A helix offers an antibody an awkward mix of chemistry. Its backbone is mostly tied up in its own hydrogen bonds, so a binder must work with protruding side chains, greasy and polar side by side, and with the freer backbone at helix ends and in loops. The target here, a helix-turn-helix domain-containing protein from Pseudomonadota, poses this problem to an antibody Fv.

Target sequence: MDHVEISYRLRRIGKTQADIARNLGVSPGVVSNVIHGRITSFTVASHIAALIGHEVSELWPSIYVFRPRKIRGGER

Starting Fv: VH: EVQLVESGGGLVKPGGSLKLSCAASGFTIEDYPMSWVRQSPEKRLEWVATIDPEDGTTYYPDSVKGRFTISRDNAKNTLYLQMSSLRSDDTAIYYCTRTYPQAWRFEYWGQGTILTVSS VL: DIVVTQSPKFMSTSAGDRVSITCKARQDVSRLFNWYQQKPGQSPKLLIYRATKRFTGVPDRFTGSGSGTDFTLTISSVQSEDVADYFCQQGLSLPLTFGAGTKLELK

This is the structural model for those sequences.
Amino acid sequence: MDHVEISYRLRRIGKTQADIARNLGVSPGVVSNVIHGRITSFTVASHIAALIGHEVSELWPSIYVFRPRKIRGGER
Amino acid sequence: EVQLVESGGGLVKPGGSLKLSCAASGFTIEDYPMSWVRQSPEKRLEWVATIDPEDGTTYYPDSVKGRFTISRDNAKNTLYLQMSSLRSDDTAIYYCTRTYPQAWRFEYWGQGTILTVSS
Amino acid sequence: DIVVTQSPKFMSTSAGDRVSITCKARQDVSRLFNWYQQKPGQSPKLLIYRATKRFTGVPDRFTGSGSGTDFTLTISSVQSEDVADYFCQQGLSLPLTFGAGTKLELK
Repeated sequence: MDHVEISYRLRRIGKTQADIARNLGVSPGVVSNVIHGRITSFTVASHIAALIGHEVSELWPSIYVFRPRKIRGGER
Repeated sequence: EVQLVESGGGLVKPGGSLKLSCAASGFTIEDYPMSWVRQSPEKRLEWVATIDPEDGTTYYPDSVKGRFTISRDNAKNTLYLQMSSLRSDDTAIYYCTRTYPQAWRFEYWGQGTILTVSS
Repeated sequence: DIVVTQSPKFMSTSAGDRVSITCKARQDVSRLFNWYQQKPGQSPKLLIYRATKRFTGVPDRFTGSGSGTDFTLTISSVQSEDVADYFCQQGLSLPLTFGAGTKLELK
């Protein structure tokens, strides 16, 4: 789902990016960058997904495929 | 399957420090948001700390911010809570949880470890 | 902080009864609301998440409802194993906050 559709769905439920930033104690820039996929934050992204009734992988399918990080991180 | 075992609780004087541990099994802690939640002697539940699996960002309420530090050792599959400047109102059972950030739900809980702060 | 007020504080009921526990958030929290059960001598367990969804292994007699500020946990036919403390929690805004709890007992 692109950032325009995400922003539209947030607007439909009366939520602004500034509201989300206040709720989570992060800057509005962080919220904007997560919505646009410019940075990753599983906590912020999942919060947004929950607000609009979706899974994080539905909103950002190439970024947040919820799965164990042990393969991606490569560490023991 | 999913197991969380807290340890390190005890009796500490006000102003003291203590580090709690939570050994996780059945999953890899670096893949999930992890939290600490405490329960007072009056049975009130209070969220204490969360660590994000992706960027390691930590979140705290004002009641513990600056005094408590959540951290993890991925090689040991262990979550920590470093506590300092302890007060009597920090007396509680401390639970380790595997958290899911949709609605910030606490899905799996350990058995808890008891911290008592008393002169 | 979003204060969550839980009522009743205590509830004494008979097996087979229908009971309801209510939580009110001071601000609109959408459906970002969870319920926990803590049986005597045990840790809390997640019952209901996102206001209405049962977590894995939770019996059908537990139903969550509500959105916005008013939330209800209903037990349609109380069983002896349901003797516990019940807590609600809002998940919209940090700090995350819990209701004070409801102790459910059987007569």

The structures are models, and computation alone decides whether a mutation strengthens, weakens or maintains binding. Binder residues carry HC or LC, for heavy or light chain, and are numbered sequentially along each chain; residues without a prefix belong to the target.

In the starting model, the heavy-chain loops gather around Phe42 and Thr43, with CDR-H3 extending along that helix to Ser46, His47 and Ala50. The light chain meets Asn23, Leu24, Ala50, Leu51 and Glu55. Each trial is built on and compared with the best design so far, called the reference.

## Trial 1: HC 52 and 59

The binder with HC aspartate 52 to serine and HC tyrosine 59 to serine is predicted to bind less avidly than the reference. Both CDR-H2 residues originally engage Thr43: HC Asp52 hydrogen-bonds to its side chain and backbone, and HC Tyr59 packs against it. The variant has no reliable modelled placement. Serine may be too short for either job, but the two effects cannot be separated. Neither mutation is kept.

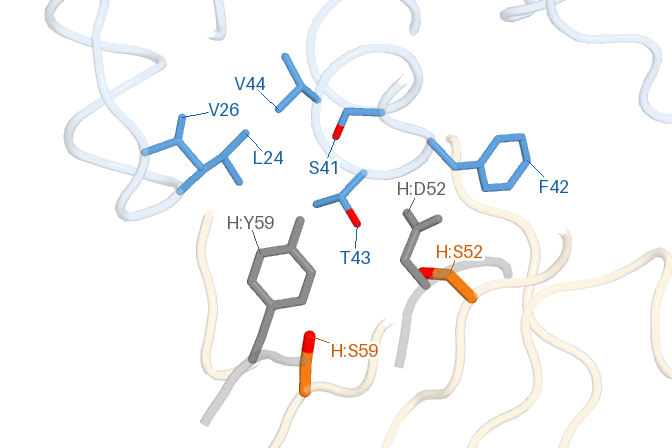
HC aspartate 52 to serine and HC tyrosine 59 to serine near Phe42 and Thr43, with old side chains in gray, new ones in orange and target residues in blue. Dashes in these pictures mark polar contacts in a single prediction; the description keeps to bonds found in a majority of the models.

## Trial 2: HC 32

Changing HC tyrosine 32 to phenylalanine is expected to leave the complex about as stable as before. Neither ring makes a lasting target contact from this CDR-H1 position, so the hydroxyl appears to have no interface role to lose. Tyrosine stays.

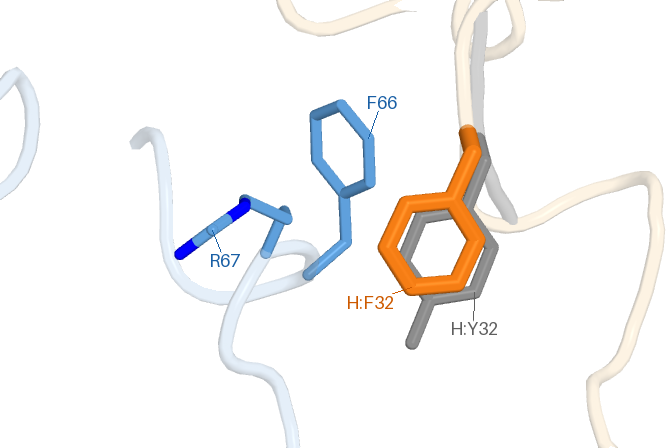
HC tyrosine 32 to phenylalanine, shown with Phe66 and Arg67.

## Trial 3: HC 104 and LC 93

Set against the reference, HC tryptophan 104 to phenylalanine with LC serine 93 to leucine gives far inferior predicted binding. HC Trp104, in CDR-H3, packs against Leu24 and Thr43 and hydrogen-bonds to His47, while LC Ser93, in CDR-L3, rests against Asn23. The variant cannot be positioned with confidence. Phenylalanine lacks the indole's breadth and its NH donor, and leucine puts greasy bulk beside a polar amide. Either could be responsible, and both are dropped.

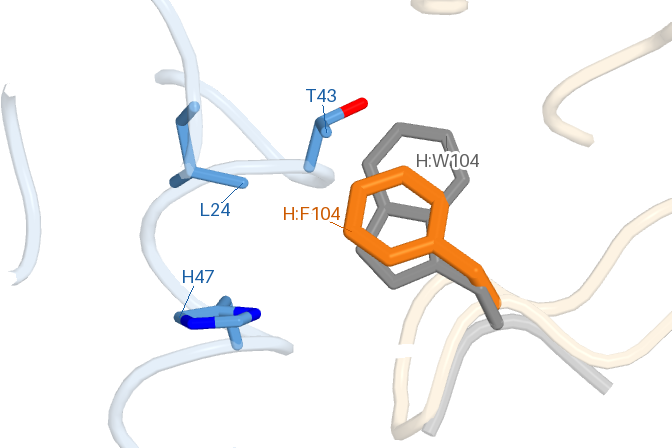
HC tryptophan 104 to phenylalanine, with Leu24, Thr43 and His47.

## Trial 4: HC 59 and LC 91

With HC tyrosine 59 to isoleucine and LC glycine 91 to aspartate installed, the Fv is predicted to be a much poorer binder. HC Tyr59 lies against Thr43 in the reference, and LC Gly91, in CDR-L3, only grazes His47. No dependable binding geometry emerges. A charged side chain may not fit where glycine had none, or branched isoleucine may be a poor substitute for a flat ring. The reference stands.

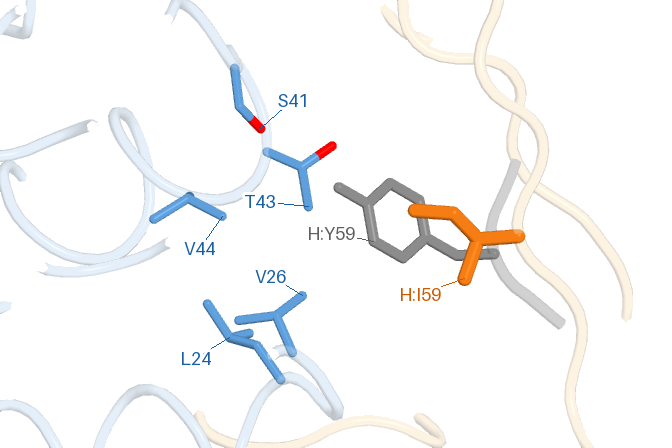
HC tyrosine 59 to isoleucine, with Thr43 and nearby Leu24, Val26 and Val44.

## Trial 5: HC 52

Tested alone, HC aspartate 52 to glutamine is predicted to come out behind the reference. The aspartate's hydrogen bonds to Thr43 give way to an uncertain placement of the whole binder. Glutamine can also hydrogen-bond, but it is longer and neutral, which suggests that the start of this helix suits a short carboxylate. Aspartate is retained.

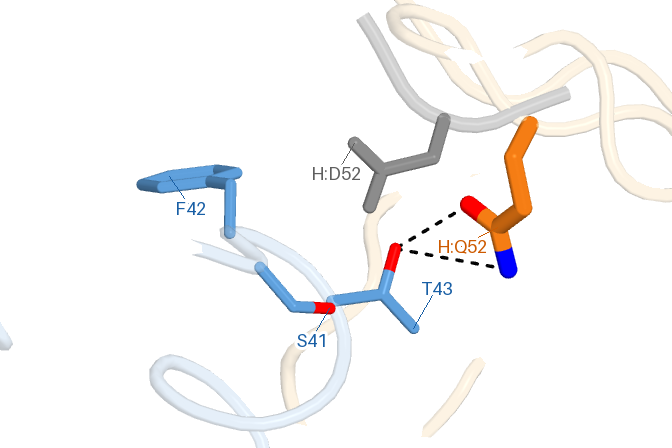
HC aspartate 52 to glutamine, with Ser41, Phe42 and Thr43.

## Trial 6: HC 33

For HC proline 33 to histidine, computed affinity is much higher than that of the reference. The CDR-H1 proline packs against Phe42, whereas histidine hydrogen-bonds to Thr43, and the binder shifts on the target. HC Asp52 loses its bond to the Thr43 backbone but keeps the one to the side chain. HC Pro53 and HC Glu54 stop packing on Phe42, and HC Glu54 bonds to its backbone instead.

The imidazole gives Thr43 a polar partner that proline cannot, although the gain may owe as much to the new seating as to that bond. This variant becomes the reference.

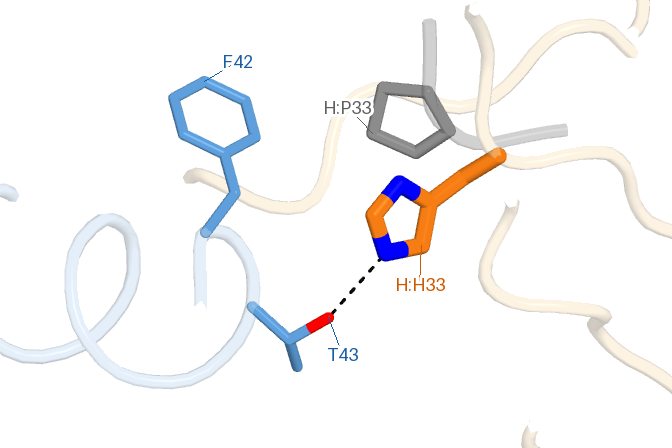
HC proline 33 to histidine, with Phe42 and Thr43.

## Trial 7: HC 52 and 101

The binder carrying HC aspartate 52 to methionine and HC proline 101 to isoleucine should, by prediction, bind far less avidly. Methionine replaces the hydrogen bond to Thr43 with simple packing. In CDR-H3, isoleucine keeps the proline's contacts with Phe42 and Thr43 but not with Ser46, and HC Trp104 also comes off Thr43.

New hydrogen bonds from LC Asp28 to Lys15 and LC Ser93 to Asn23 evidently do not compensate. A poorer fit along the central helix is the likely cost, though neither mutation can be singled out. Both are discarded.

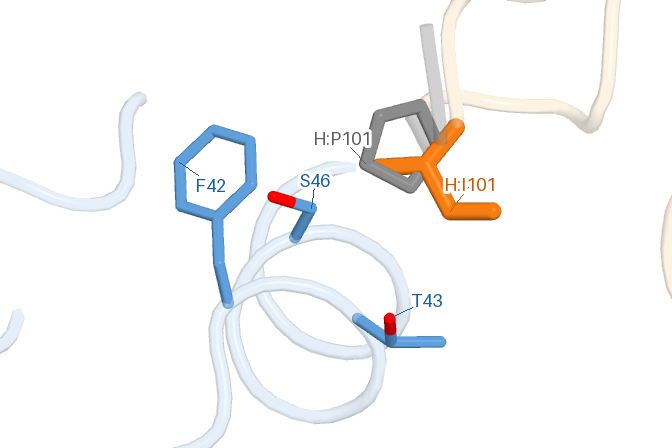
HC proline 101 to isoleucine, with Phe42, Thr43 and Ser46.

## Trial 8: HC 104 and LC 94

Together, HC tryptophan 104 to threonine and LC leucine 94 to histidine are predicted to destabilize the complex greatly. Both original side chains pack on Leu24. HC Trp104 also covers Thr43, and LC Leu94, in CDR-L3, forms a backbone-to-backbone hydrogen bond with Asn23. The model finds no convincing arrangement for the variant. Shrinking one partner of Leu24 and making the other polar plausibly strips its hydrophobic cover. The reference is unchanged.

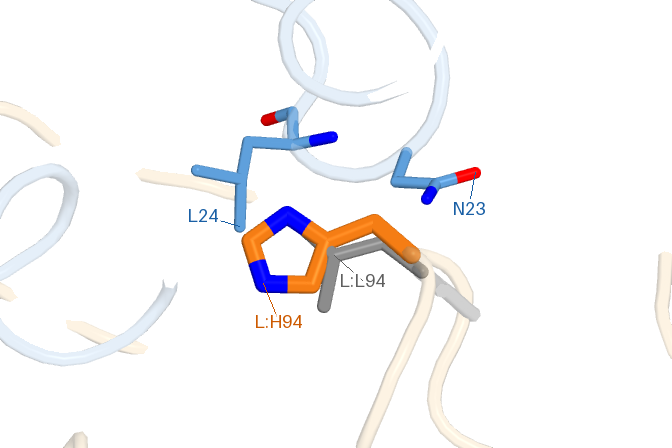
LC leucine 94 to histidine, with Asn23 and Leu24.

## Trial 9: HC 32

The HC tryptophan variant at this position, tyrosine 32 to tryptophan, is practically indistinguishable from the reference in predicted binding. Tyrosine has no persistent contact, while the larger indole reaches Arg69, and LC Ser93 gains a hydrogen bond to Asn23. Packing against a flexible loop side chain may simply be worth little. The mutation is not carried forward.

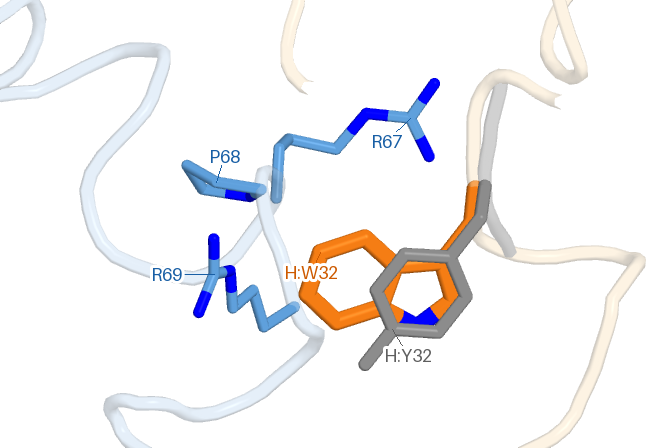
HC tyrosine 32 to tryptophan, with Arg67, Pro68 and Arg69.

## Trial 10: HC 102

With HC glutamine 102 to asparagine in place, the Fv is expected to prove a superior binder. In the current reference, this CDR-H3 glutamine only packs on Ala50. Asparagine keeps that contact, adds packing on Ser46, and hydrogen-bonds to the backbones of Ser46 and His54. Elsewhere, HC Tyr100 bonds to Glu55, the LC Asp28 backbone bonds to Lys15, and LC Arg50 settles against Ala50.

Being one methylene shorter probably holds the amide at the right distance from the target backbone, with less flexibility to give up on binding. The variant is the new reference.

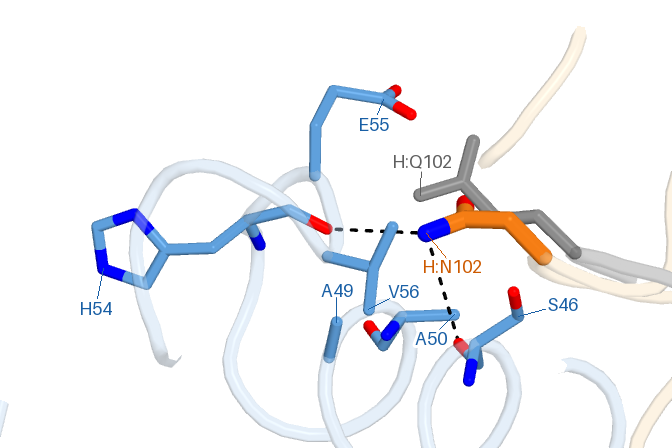
HC glutamine 102 to asparagine, with Ser46, Ala50, His54 and Glu55.

## Trial 11: HC 53 and LC 30

When HC proline 53 to methionine is combined with LC serine 30 to valine, the prediction places it ahead of the reference. The CDR-H2 proline has had no stable contact since the binder shifted, and methionine reaches Phe42. In CDR-L1, serine merely brushes Ile13 and Leu51, whereas valine packs against both and against Lys15. CDR-H1 also engages: HC Thr28 and HC Asp31 bond to the Arg69 backbone, and HC Tyr32 packs on Phe66.

Each mutation brings a nonpolar side chain to a nonpolar surface, a plausible source of the gain, but their shares are unknown. Both enter the reference.

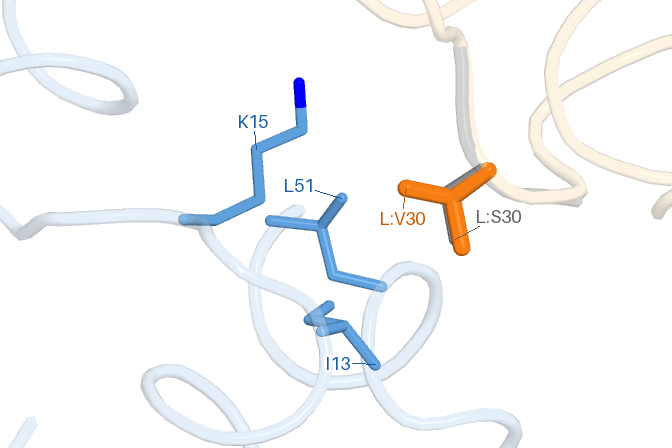
LC serine 30 to valine, with Ile13, Lys15 and Leu51.

## Trial 12: HC 101

For HC proline 101 to asparagine, predicted affinity is lower. Proline packs across Phe42, Thr43 and Ser46. Asparagine touches only Thr43, adding a hydrogen bond to its backbone. Next door, HC Asn102 loses its bond to the Ser46 backbone, while HC Tyr100 gains packing on Glu55. The loop's weakened hold on Ser46 may outweigh these additions. Proline remains.

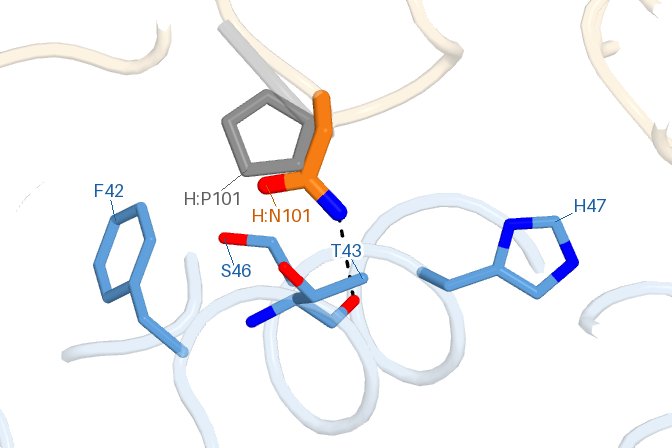
HC proline 101 to asparagine, with Phe42, Thr43, Ser46 and His47.

## Trial 13: HC 31 and 103

The binder with HC aspartate 31 to serine and HC alanine 103 to isoleucine is expected to bind much less avidly. HC Asp31 packs on Phe66, Pro68 and Arg69 and holds Arg69 by a salt bridge and a bond to its backbone; serine scarcely reaches Arg69. In CDR-H3, isoleucine turns alanine's glancing contact with Ala50 into packing. The binder shifts, and contacts from HC Thr28 to Arg69, HC Tyr32 to Phe66 and HC Tyr100 to Glu55 disappear.

The lost charge pair, added bulk that levers the binder aside, or both could explain this. Neither mutation is kept.

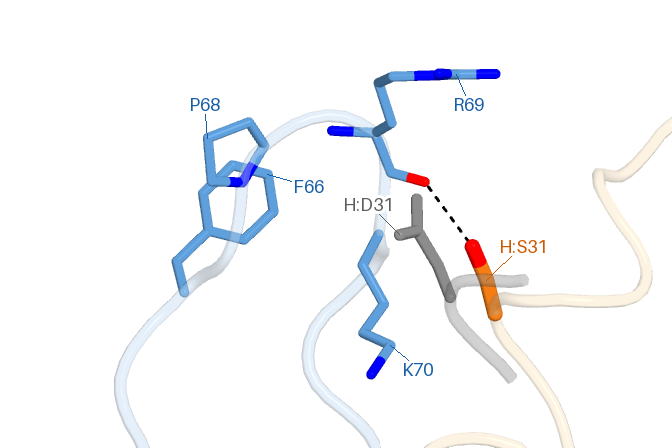
HC aspartate 31 to serine, with Phe66, Pro68, Arg69 and Lys70.

## Trial 14: HC 32

Changing HC tyrosine 32 to glutamine leaves the computed stability of the complex about the same. Glutamine gives up the packing on Phe66, HC Asp31 leaves Pro68, and both HC Thr28 and HC Asp31 lose their bonds to the Arg69 backbone. These peripheral contacts therefore seem to contribute little, consistent with the indifference to phenylalanine and tryptophan here. The reference keeps tyrosine.

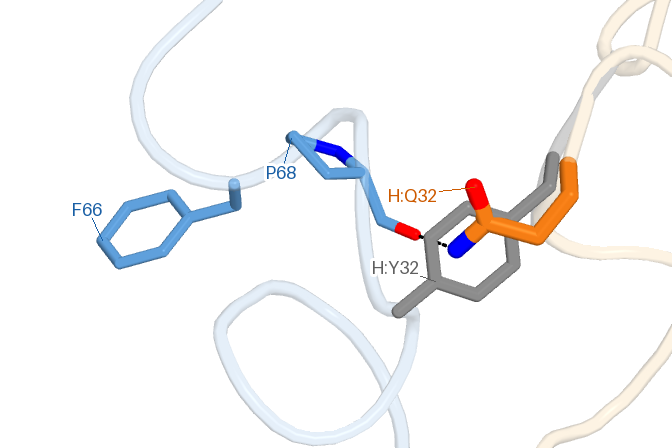
HC tyrosine 32 to glutamine, with Phe66 and Pro68.

## Trial 15: HC 101

Compared with the reference, HC proline 101 to threonine gives essentially equivalent predicted binding. Threonine loses the proline's contact with Phe42, but packs on Thr43 and hydrogen-bonds to Ser46. The same peripheral contacts of HC Thr28 and HC Asp31 lapse as in trial 14. Unlike asparagine and isoleucine, threonine stays in touch with Ser46, which may be why it is tolerated. Proline is retained.

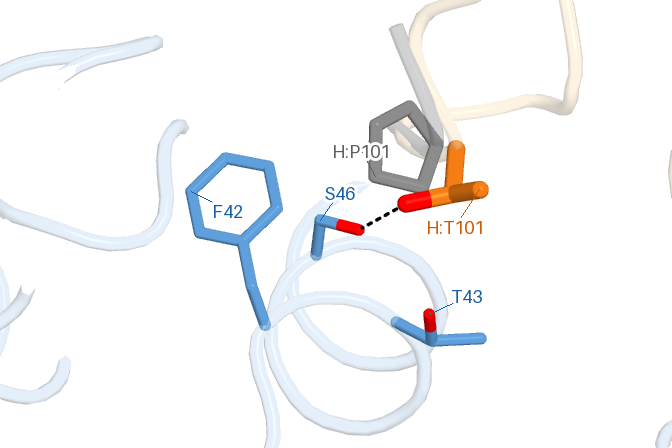
HC proline 101 to threonine, with Phe42, Thr43 and Ser46.

## The resulting design

The best design overall is the reference from trial 11. It carries HC proline 33 to histidine, HC proline 53 to methionine, HC glutamine 102 to asparagine and LC serine 30 to valine. It is predicted to bind far better than the starting Fv, with a confidently modelled interface.

Final Fv: VH: EVQLVESGGGLVKPGGSLKLSCAASGFTIEDYHMSWVRQSPEKRLEWVATIDMEDGTTYYPDSVKGRFTISRDNAKNTLYLQMSSLRSDDTAIYYCTRTYPNAWRFEYWGQGTILTVSS VL: DIVVTQSPKFMSTSAGDRVSITCKARQDVVRLFNWYQQKPGQSPKLLIYRATKRFTGVPDRFTGSGSGTDFTLTISSVQSEDVADYFCQQGLSLPLTFGAGTKLELK

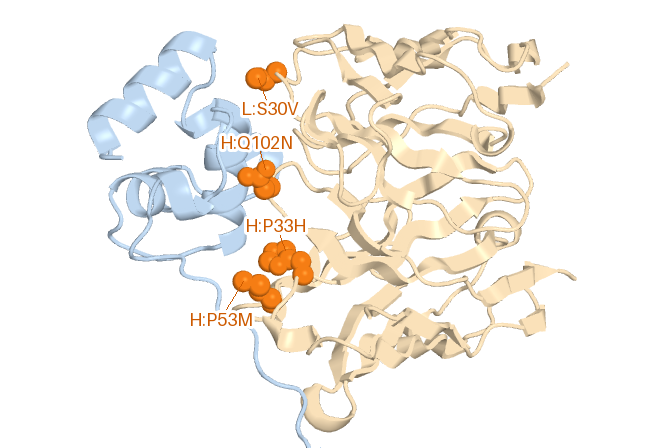
The whole final complex, with the target in pale blue, the binder in pale orange and the side chains that differ from the start as orange spheres.

## What the target wants

The predictions favor precise polar contacts along the helix from Phe42 to Leu51. Thr43 is best served by histidine at HC 33 and aspartate at HC 52, and the backbones of Ser46 and His54 by a short amide at HC 102. HC 101 appears to need a compact residue that reaches both Thr43 and Ser46, either proline or threonine.

Around this core, the favored design uses nonpolar packing: HC Met53 on Phe42, LC Val30 on Ile13 and Leu51, and HC Trp104 with LC Leu94 on Leu24. At the edges, HC Asp31 pairs with Arg69, and HC Arg105 and LC Arg50 with Glu55. None of these positions is tested in isolation, so their individual worth is less certain. HC 32 accepts varied side chains without predicted benefit.

The predictions argue most directly against glutamine at HC 52 and asparagine at HC 101. Paired mutations also caution against shrinking HC Trp104, replacing HC Tyr59, removing the charge at HC 31, making LC 94 polar, or adding bulk at HC 103, LC 91 or LC 93.